Fitting a nanobody to the helices and tail of a bacterial regulator

How do you grip a surface where oily side chains sit beside charged ones and the helices give way to a polar tail? A binder has to cover the hydrophobic parts while finding hydrogen-bond partners for the polar groups it takes away from water. That is the problem posed here by a predicted transcriptional regulator from Alcaligenaceae, whose sequence may represent a single domain.

Target sequence: MTKMVYSIGDLKELIGLSKWTVYDLIKKGEFPRPVQLSTNRVGWRDADVRRWLDERPQTTETLPS

Starting nanobody: EVQLLESGGGLVQPGGSLRLSCAASGFHFDFRAMSWVRQAPGKGPEWVSGITAVSGRTYYADSVKGRFTISRDNSKNTLYLQMNSLRAEDTAVYYCARNGYGIGGGGGYLDYRGQGTLVTVSS

Co-folded model of the target and the binder:
Amino acid sequence: MTKMVYSIGDLKELIGLSKWTVYDLIKKGEFPRPVQLSTNRVGWRDADVRRWLDERPQTTETLPS
Amino acid sequence: EVQLLESGGGLVQPGGSLRLSCAASGFHFDFRAMSWVRQAPGKGPEWVSGITAVSGRTYYADSVKGRFTISRDNSKNTLYLQMNSLRAEDTAVYYCARNGYGIGGGGGYLDYRGQGTLVTVSS
């Protein structure tokens, strides 16, 4: 699913982050801030989400079980 | 349910080539950074290569740079590792793995891996 602007529900579906987690990350400066769509609605621009998704993967010498 | 299934391993002579594939399901593959990690017998795991979700930018451990190529086909939910100029020290179980979220979306440590596929490089 690709949109110009994602709702919080779209983010949960597509990237698996809860509303609480998204806003916690925003507070820490670790997720893009939303844009205002209307008085009571915000959304996330596709470009901002995709830029966030494109950060360099961590190197690791541990495997998940 | 997240599933990652590697294939393409086998026995190959030094200097040979193999192509590994990883079929992904249970998540939006095109939204996730992916990695290959290998584990040689009796050793700890070693990160081999990674690829970002959107732009497909690639990264390699120094030990494989110039010999291995990571790629992805988001339309097929498949990750690849082309391994050329193989050496005995490349012998390992190779795991396809998904990066978790860290400071950036693709920057986190691994949160899922497959069962692995064995690559043996031997005369």

Every structure and every verdict below comes from prediction, with no affinity measured. Residues are numbered sequentially along each chain, without an antibody numbering scheme.

In the starting model, the binder's CDR1 loop places F31 against target L14, I15 and L53, while H28 hydrogen-bonds to target E13. In CDR2, T52, S55 and the backbone of V54 bond to target D54. In CDR3, Y101 lies against target I15, L17 and W52, and L110 joins several framework residues along the target's tail. Each mutant is compared with the parent sequence, meaning the best design so far.

With F31I+T52N+S55K, computed binding goes down. The mutations shrink the binder's aromatic contact with target L14, I15 and L53 and replace both hydroxyl side chains that bond to target D54. Either loss could matter, but the mutant cannot be placed reliably on the target, so its contacts are unknown.

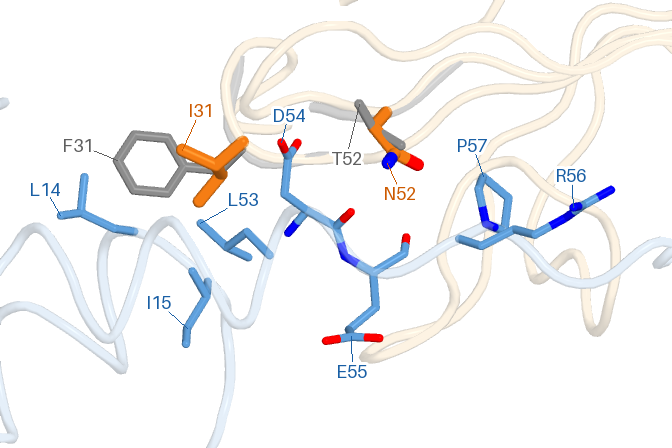
F31I and T52N overlaid on the parent pose near target L14, I15, L53 and D54, with old side chains gray, new ones orange and target residues blue. Only one of the repeated predictions is pictured each time, with dashes for its possible hydrogen bonds; some don't hold up in repeat predictions, and the text doesn't count them.

V54T+L110Q is disfavored by the calculation. In the parent sequence, V54 rests against target R50 and D54, and L110 against target T60 and P64. Both nonpolar side chains become polar, which can be costly unless they find partners. No dependable model shows whether they do.

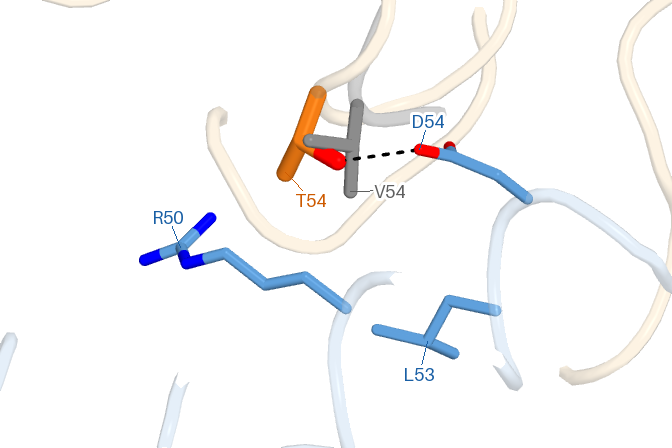
V54T beside target R50, L53 and D54.

Predicted affinity decreases for A53G+Y109F+Y112L. The original binder residues make only glancing contact: A53 with target D54, Y109 with target T59 and T60, and Y112 with target P64. The mutant's placement is uncertain, and these light contacts do not explain the result.

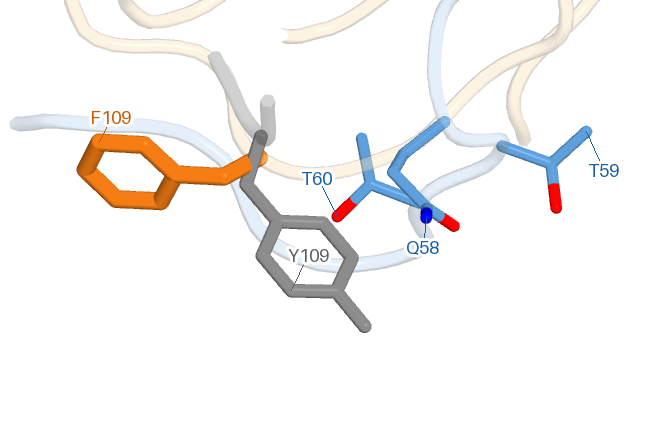
Y109F overlaid on the parent pose near target Q58, T59 and T60.

H28V+A53L+Y109T lowers computed binding. Valine cannot reproduce the hydrogen bond from binder H28 to target E13, leucine adds bulk beside target D54, and threonine removes a ring near the tail. Without a trustworthy structure, none can be singled out.

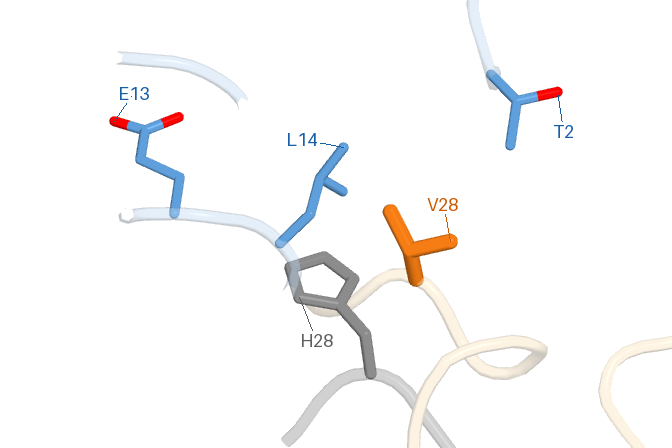
H28V with target T2, E13 and L14.

The calculation disfavors F31N+T52Y+Y59W. A polar amide replaces the phenyl ring facing target L14, I15 and L53, and a large ring replaces the threonine bonded to target D54. Binder Y59 has no consistent contact to lose, so the first two mutations seem likelier causes, though the new geometry is unresolved.

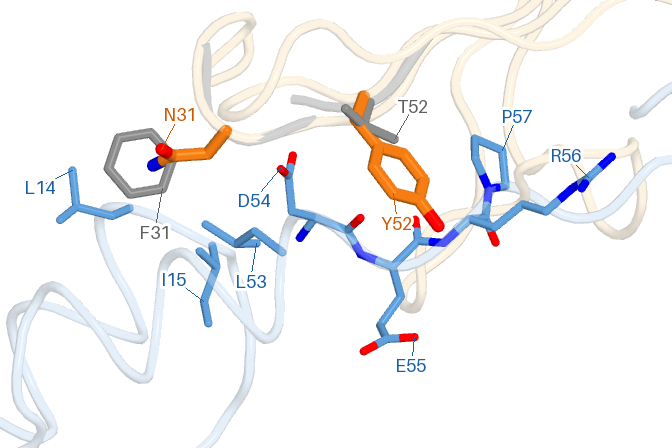
F31N and T52Y overlaid on the parent pose near target L14, I15, L53 and D54.

For F31Y+G104A, predicted affinity decreases. Binder position 31 keeps its ring but brings a hydroxyl to a hydrophobic patch, and a methyl group appears where CDR3 grazes target W52. Even these modest additions leave the model without a settled binding arrangement.

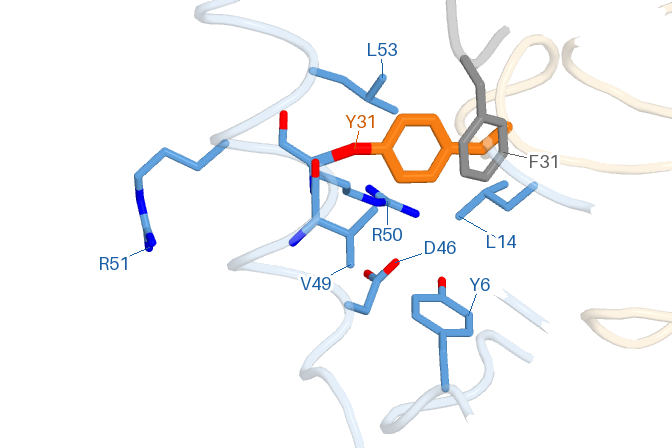
F31Y among target Y6, L14, R50 and L53.

Computed binding goes down with I51M+T52R+G106D. Binder I51 makes no lasting contact, while G106 skims target W52, L53, R56 and P57. Arginine might seem a natural partner for target D54, but it is much longer than the threonine it replaces and may not fit. No reliable structure is available to check this.

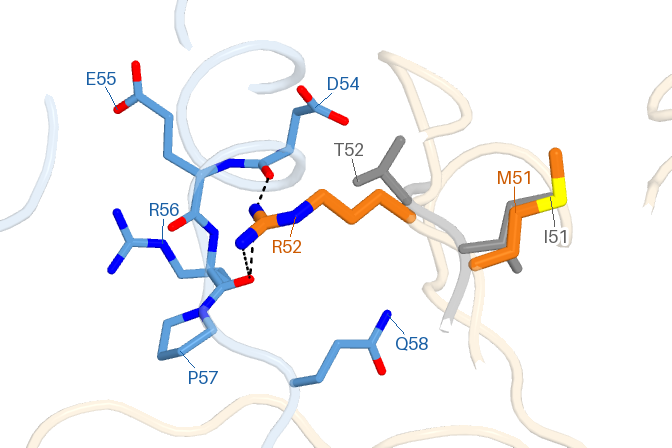
T52R and I51M near the target stretch from D54 to Q58.

H28N+I103R leaves predicted affinity about the same. Binder N28 still touches target L14 but loses the bond to E13, and position 103 has no stable contact before or after. The nanobody shifts, bringing its F31, R32 and Y101 against target Y6, I15 and R56, respectively, while Y101 loses its bond to the target I15 backbone. Gains and losses may cancel, and the mutations are not kept.

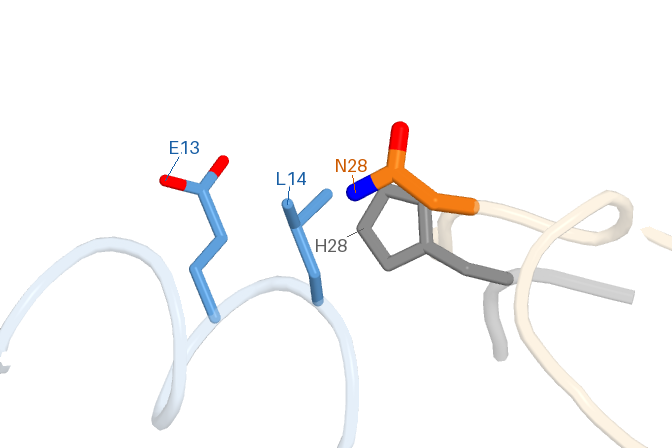
H28N next to target E13 and L14.

F31Y+S55N is disfavored by the calculation. Binder S55 gives up the hydroxyl that bonds to target D54, and the ring at 31 again becomes more polar. The mutant's contacts cannot be assigned, but every substitution of F31 has come in a losing mutant. That suggests phenylalanine suits this patch, although it is never changed alone.

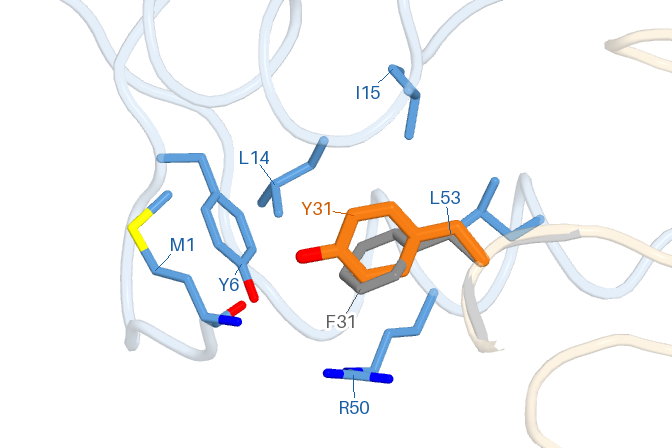
F31Y overlaid on the parent pose near target Y6, L14, I15 and L53.

With G108N+D111I, predicted affinity decreases. These CDR3 positions only brush target Q58 and P64, respectively, and the mutant has no well-defined placement. Replacing a glycine and a charged residue could reshape the loop, but the contacts offer no explanation.

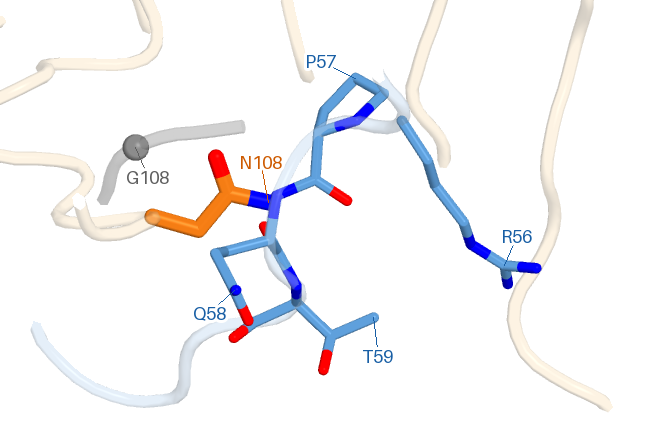
G108N overlaid on the parent pose near target R56, P57, Q58 and T59.

With A33Q+V54T+G102N, computed binding goes up, and this mutant replaces the starting design as the parent sequence. Binder positions 33 and 102 previously had no regular partners. Now Q33 hydrogen-bonds to the target backbone at L53 and R56 and to target Q58, while N102 rests on target P57 and bonds to its backbone. Amides suit exposed backbone because they both donate and accept hydrogen bonds.

Binder T54 keeps valine's contact with target R50 and its backbone bond to D54, and adds a side-chain bond to that aspartate. As the pose shifts, binder D30 also forms a salt bridge with target R50. The new polar network plausibly explains the gain, though no single mutation can claim it.

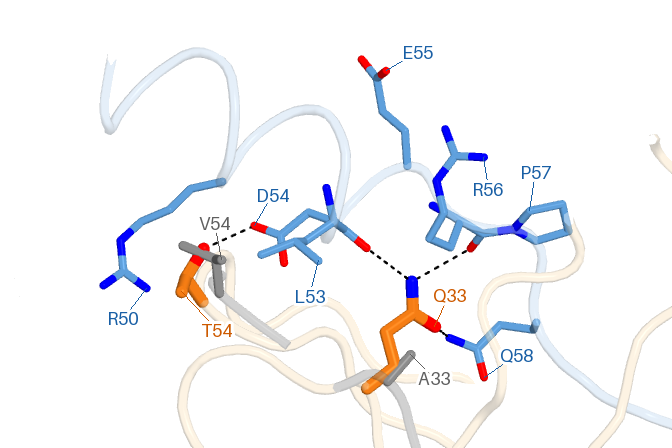
V54T and A33Q with target R50, L53, D54, R56 and Q58.

Y101I+L110Q is favored by the calculation, and both mutations carry forward. Binder I101 gives up tyrosine's bond to the target I15 backbone and its contact with L17, but still covers target I15, W52, L53 and R56. At binder 110, nonpolar contact with target T59 and L63 becomes hydrogen bonding to the backbone of target T59 and E61. Elsewhere, binder H28 reaches target M1, while T54 loses its side-chain bond to target D54.

The parent sequence now holds both V54T and L110Q, the pair that lowered computed binding in the starting design. Their value may depend on the surrounding residues and the shifted pose.

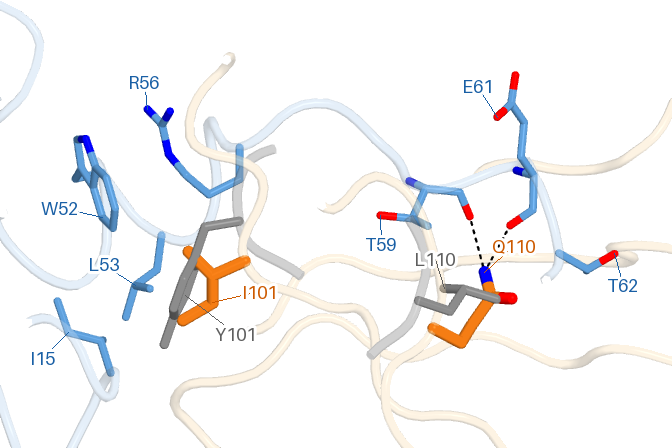
Y101I and L110Q with target I15, W52, L53, R56, T59 and E61.

Predicted affinity increases for S55Y+R57K, which becomes the parent sequence. Binder Y55 keeps the backbone bond to target D54 and trades serine's side-chain bond for contact through its larger side chain. K57 drops arginine's bond to the target D54 backbone. Those direct changes hardly explain a gain, but binder T52 recovers its bond to target D54, T54 meets target R50 again, and N99 bonds to target T59. The benefit may lie in how these neighbors settle.

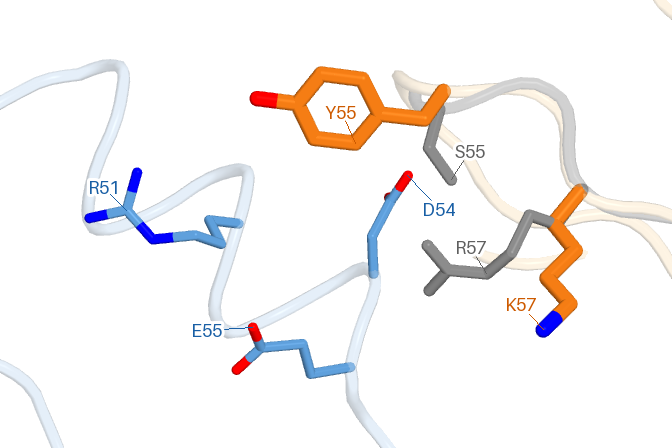
S55Y and R57K near target R51, D54 and E55.

A53L+T54N sends computed binding down and is not kept. The binder's new leucine retains a backbone bond to target D54 and reaches target R50 and L53. However, binder N54 loses threonine's hold on target R50 and D54, Y55 also lets go of target D54, and Q110 loses a bond to target T59. The extra hydrophobic contact apparently cannot pay for loosening CDR2 around the aspartate.

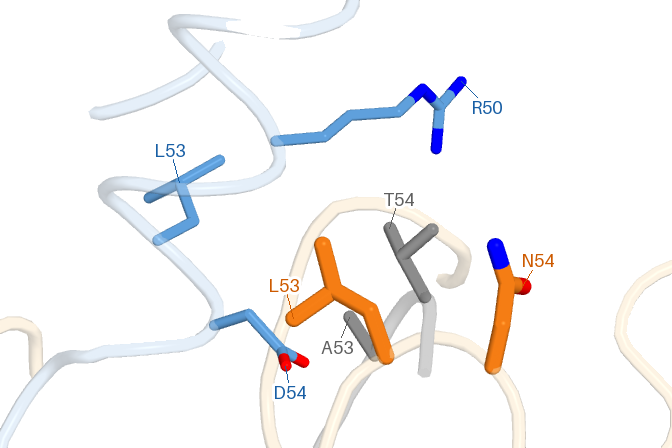
A53L and T54N beside target R50, L53 and D54.

For G56S+I101P, predicted affinity decreases sharply, so the parent sequence stands. Binder 56 remains at the fringe of target D54. Proline at 101, though, touches only target L17, abandoning isoleucine's contacts with I15, W52, L53 and R56. Binder Q33 and Y55 also lose hydrogen bonds, while W47 and T54 gain some. Proline is the likelier cause, since it covers less hydrophobic surface and constrains the backbone.

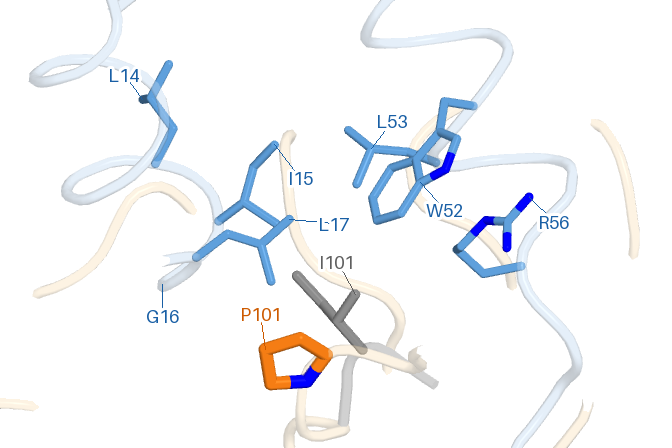
I101P among target I15, L17, W52, L53 and R56.

Q33H+N102M is strongly disfavored by the calculation. Binder H33 keeps the bond to the target L53 backbone, but merely leans on target D54 and R56 and no longer bonds to Q58. A rigid ring may be unable to reach the partners that glutamine does. M102 touches target P57 just as asparagine did. Binder I103 gains contact with target L25, but N99 and Q110 lose their bonds to target T59, suggesting that the disruption spreads to the tail.

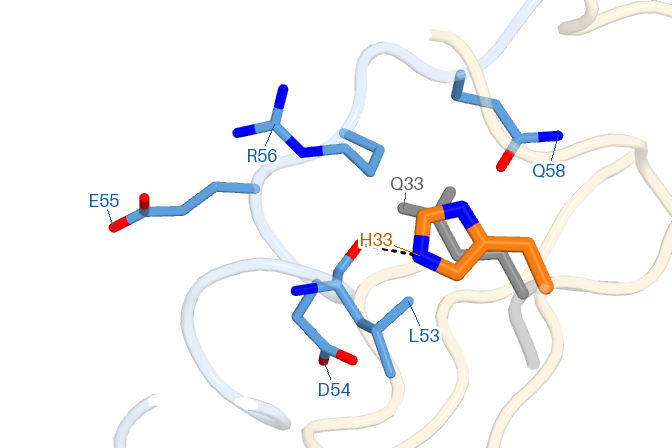
Q33H with target L53, D54, R56 and Q58.

The best design overall is therefore A33Q+V54T+S55Y+R57K+Y101I+G102N+L110Q. Its predicted binding is far better than that of the starting nanobody, and its interface is modelled with confidence.

Final sequence: EVQLLESGGGLVQPGGSLRLSCAASGFHFDFRQMSWVRQAPGKGPEWVSGITATYGKTYYADSVKGRFTISRDNSKNTLYLQMNSLRAEDTAVYYCARNGINIGGGGGYQDYRGQGTLVTVSS

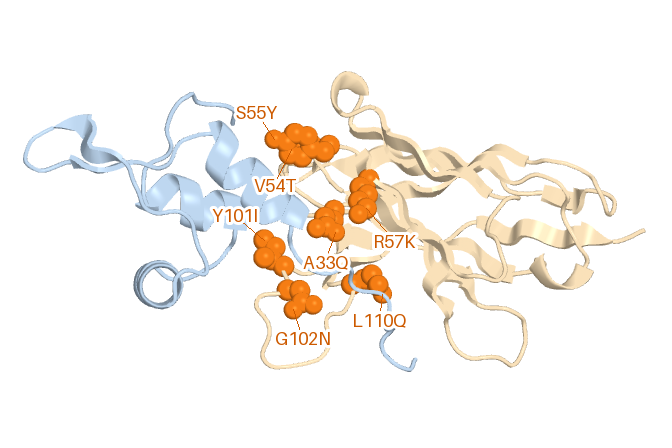
The final complex, with the target pale blue, the binder pale orange and side chains that differ from the start as orange spheres.

Against this target, the predictions favor hydrophobic cover on the helices and neutral hydrogen-bonding side chains along the tail. Phenylalanine at binder 31 and isoleucine at 101 cover the patch around target L14, I15, W52 and L53, with binder D30 pairing with target R50 at its edge. Glutamine at binder 33 engages the target backbone where the helix ends, and binder N99 and Q110 hold target T59. Target D54 is best served by a small hydroxyl side chain at binder 52 and by the backbone of binder 53 to 55, which leaves room for tyrosine at 55.

The calculations argue against polar replacements at binder 31, histidine at 33, bulky residues at 52 or 53, and proline at 101. Each of these was tested alongside other mutations, so the warnings are inferences. Above all, the predictions favor keeping the hydrogen bonds around target D54 and T59 over adding hydrophobic contact at their expense.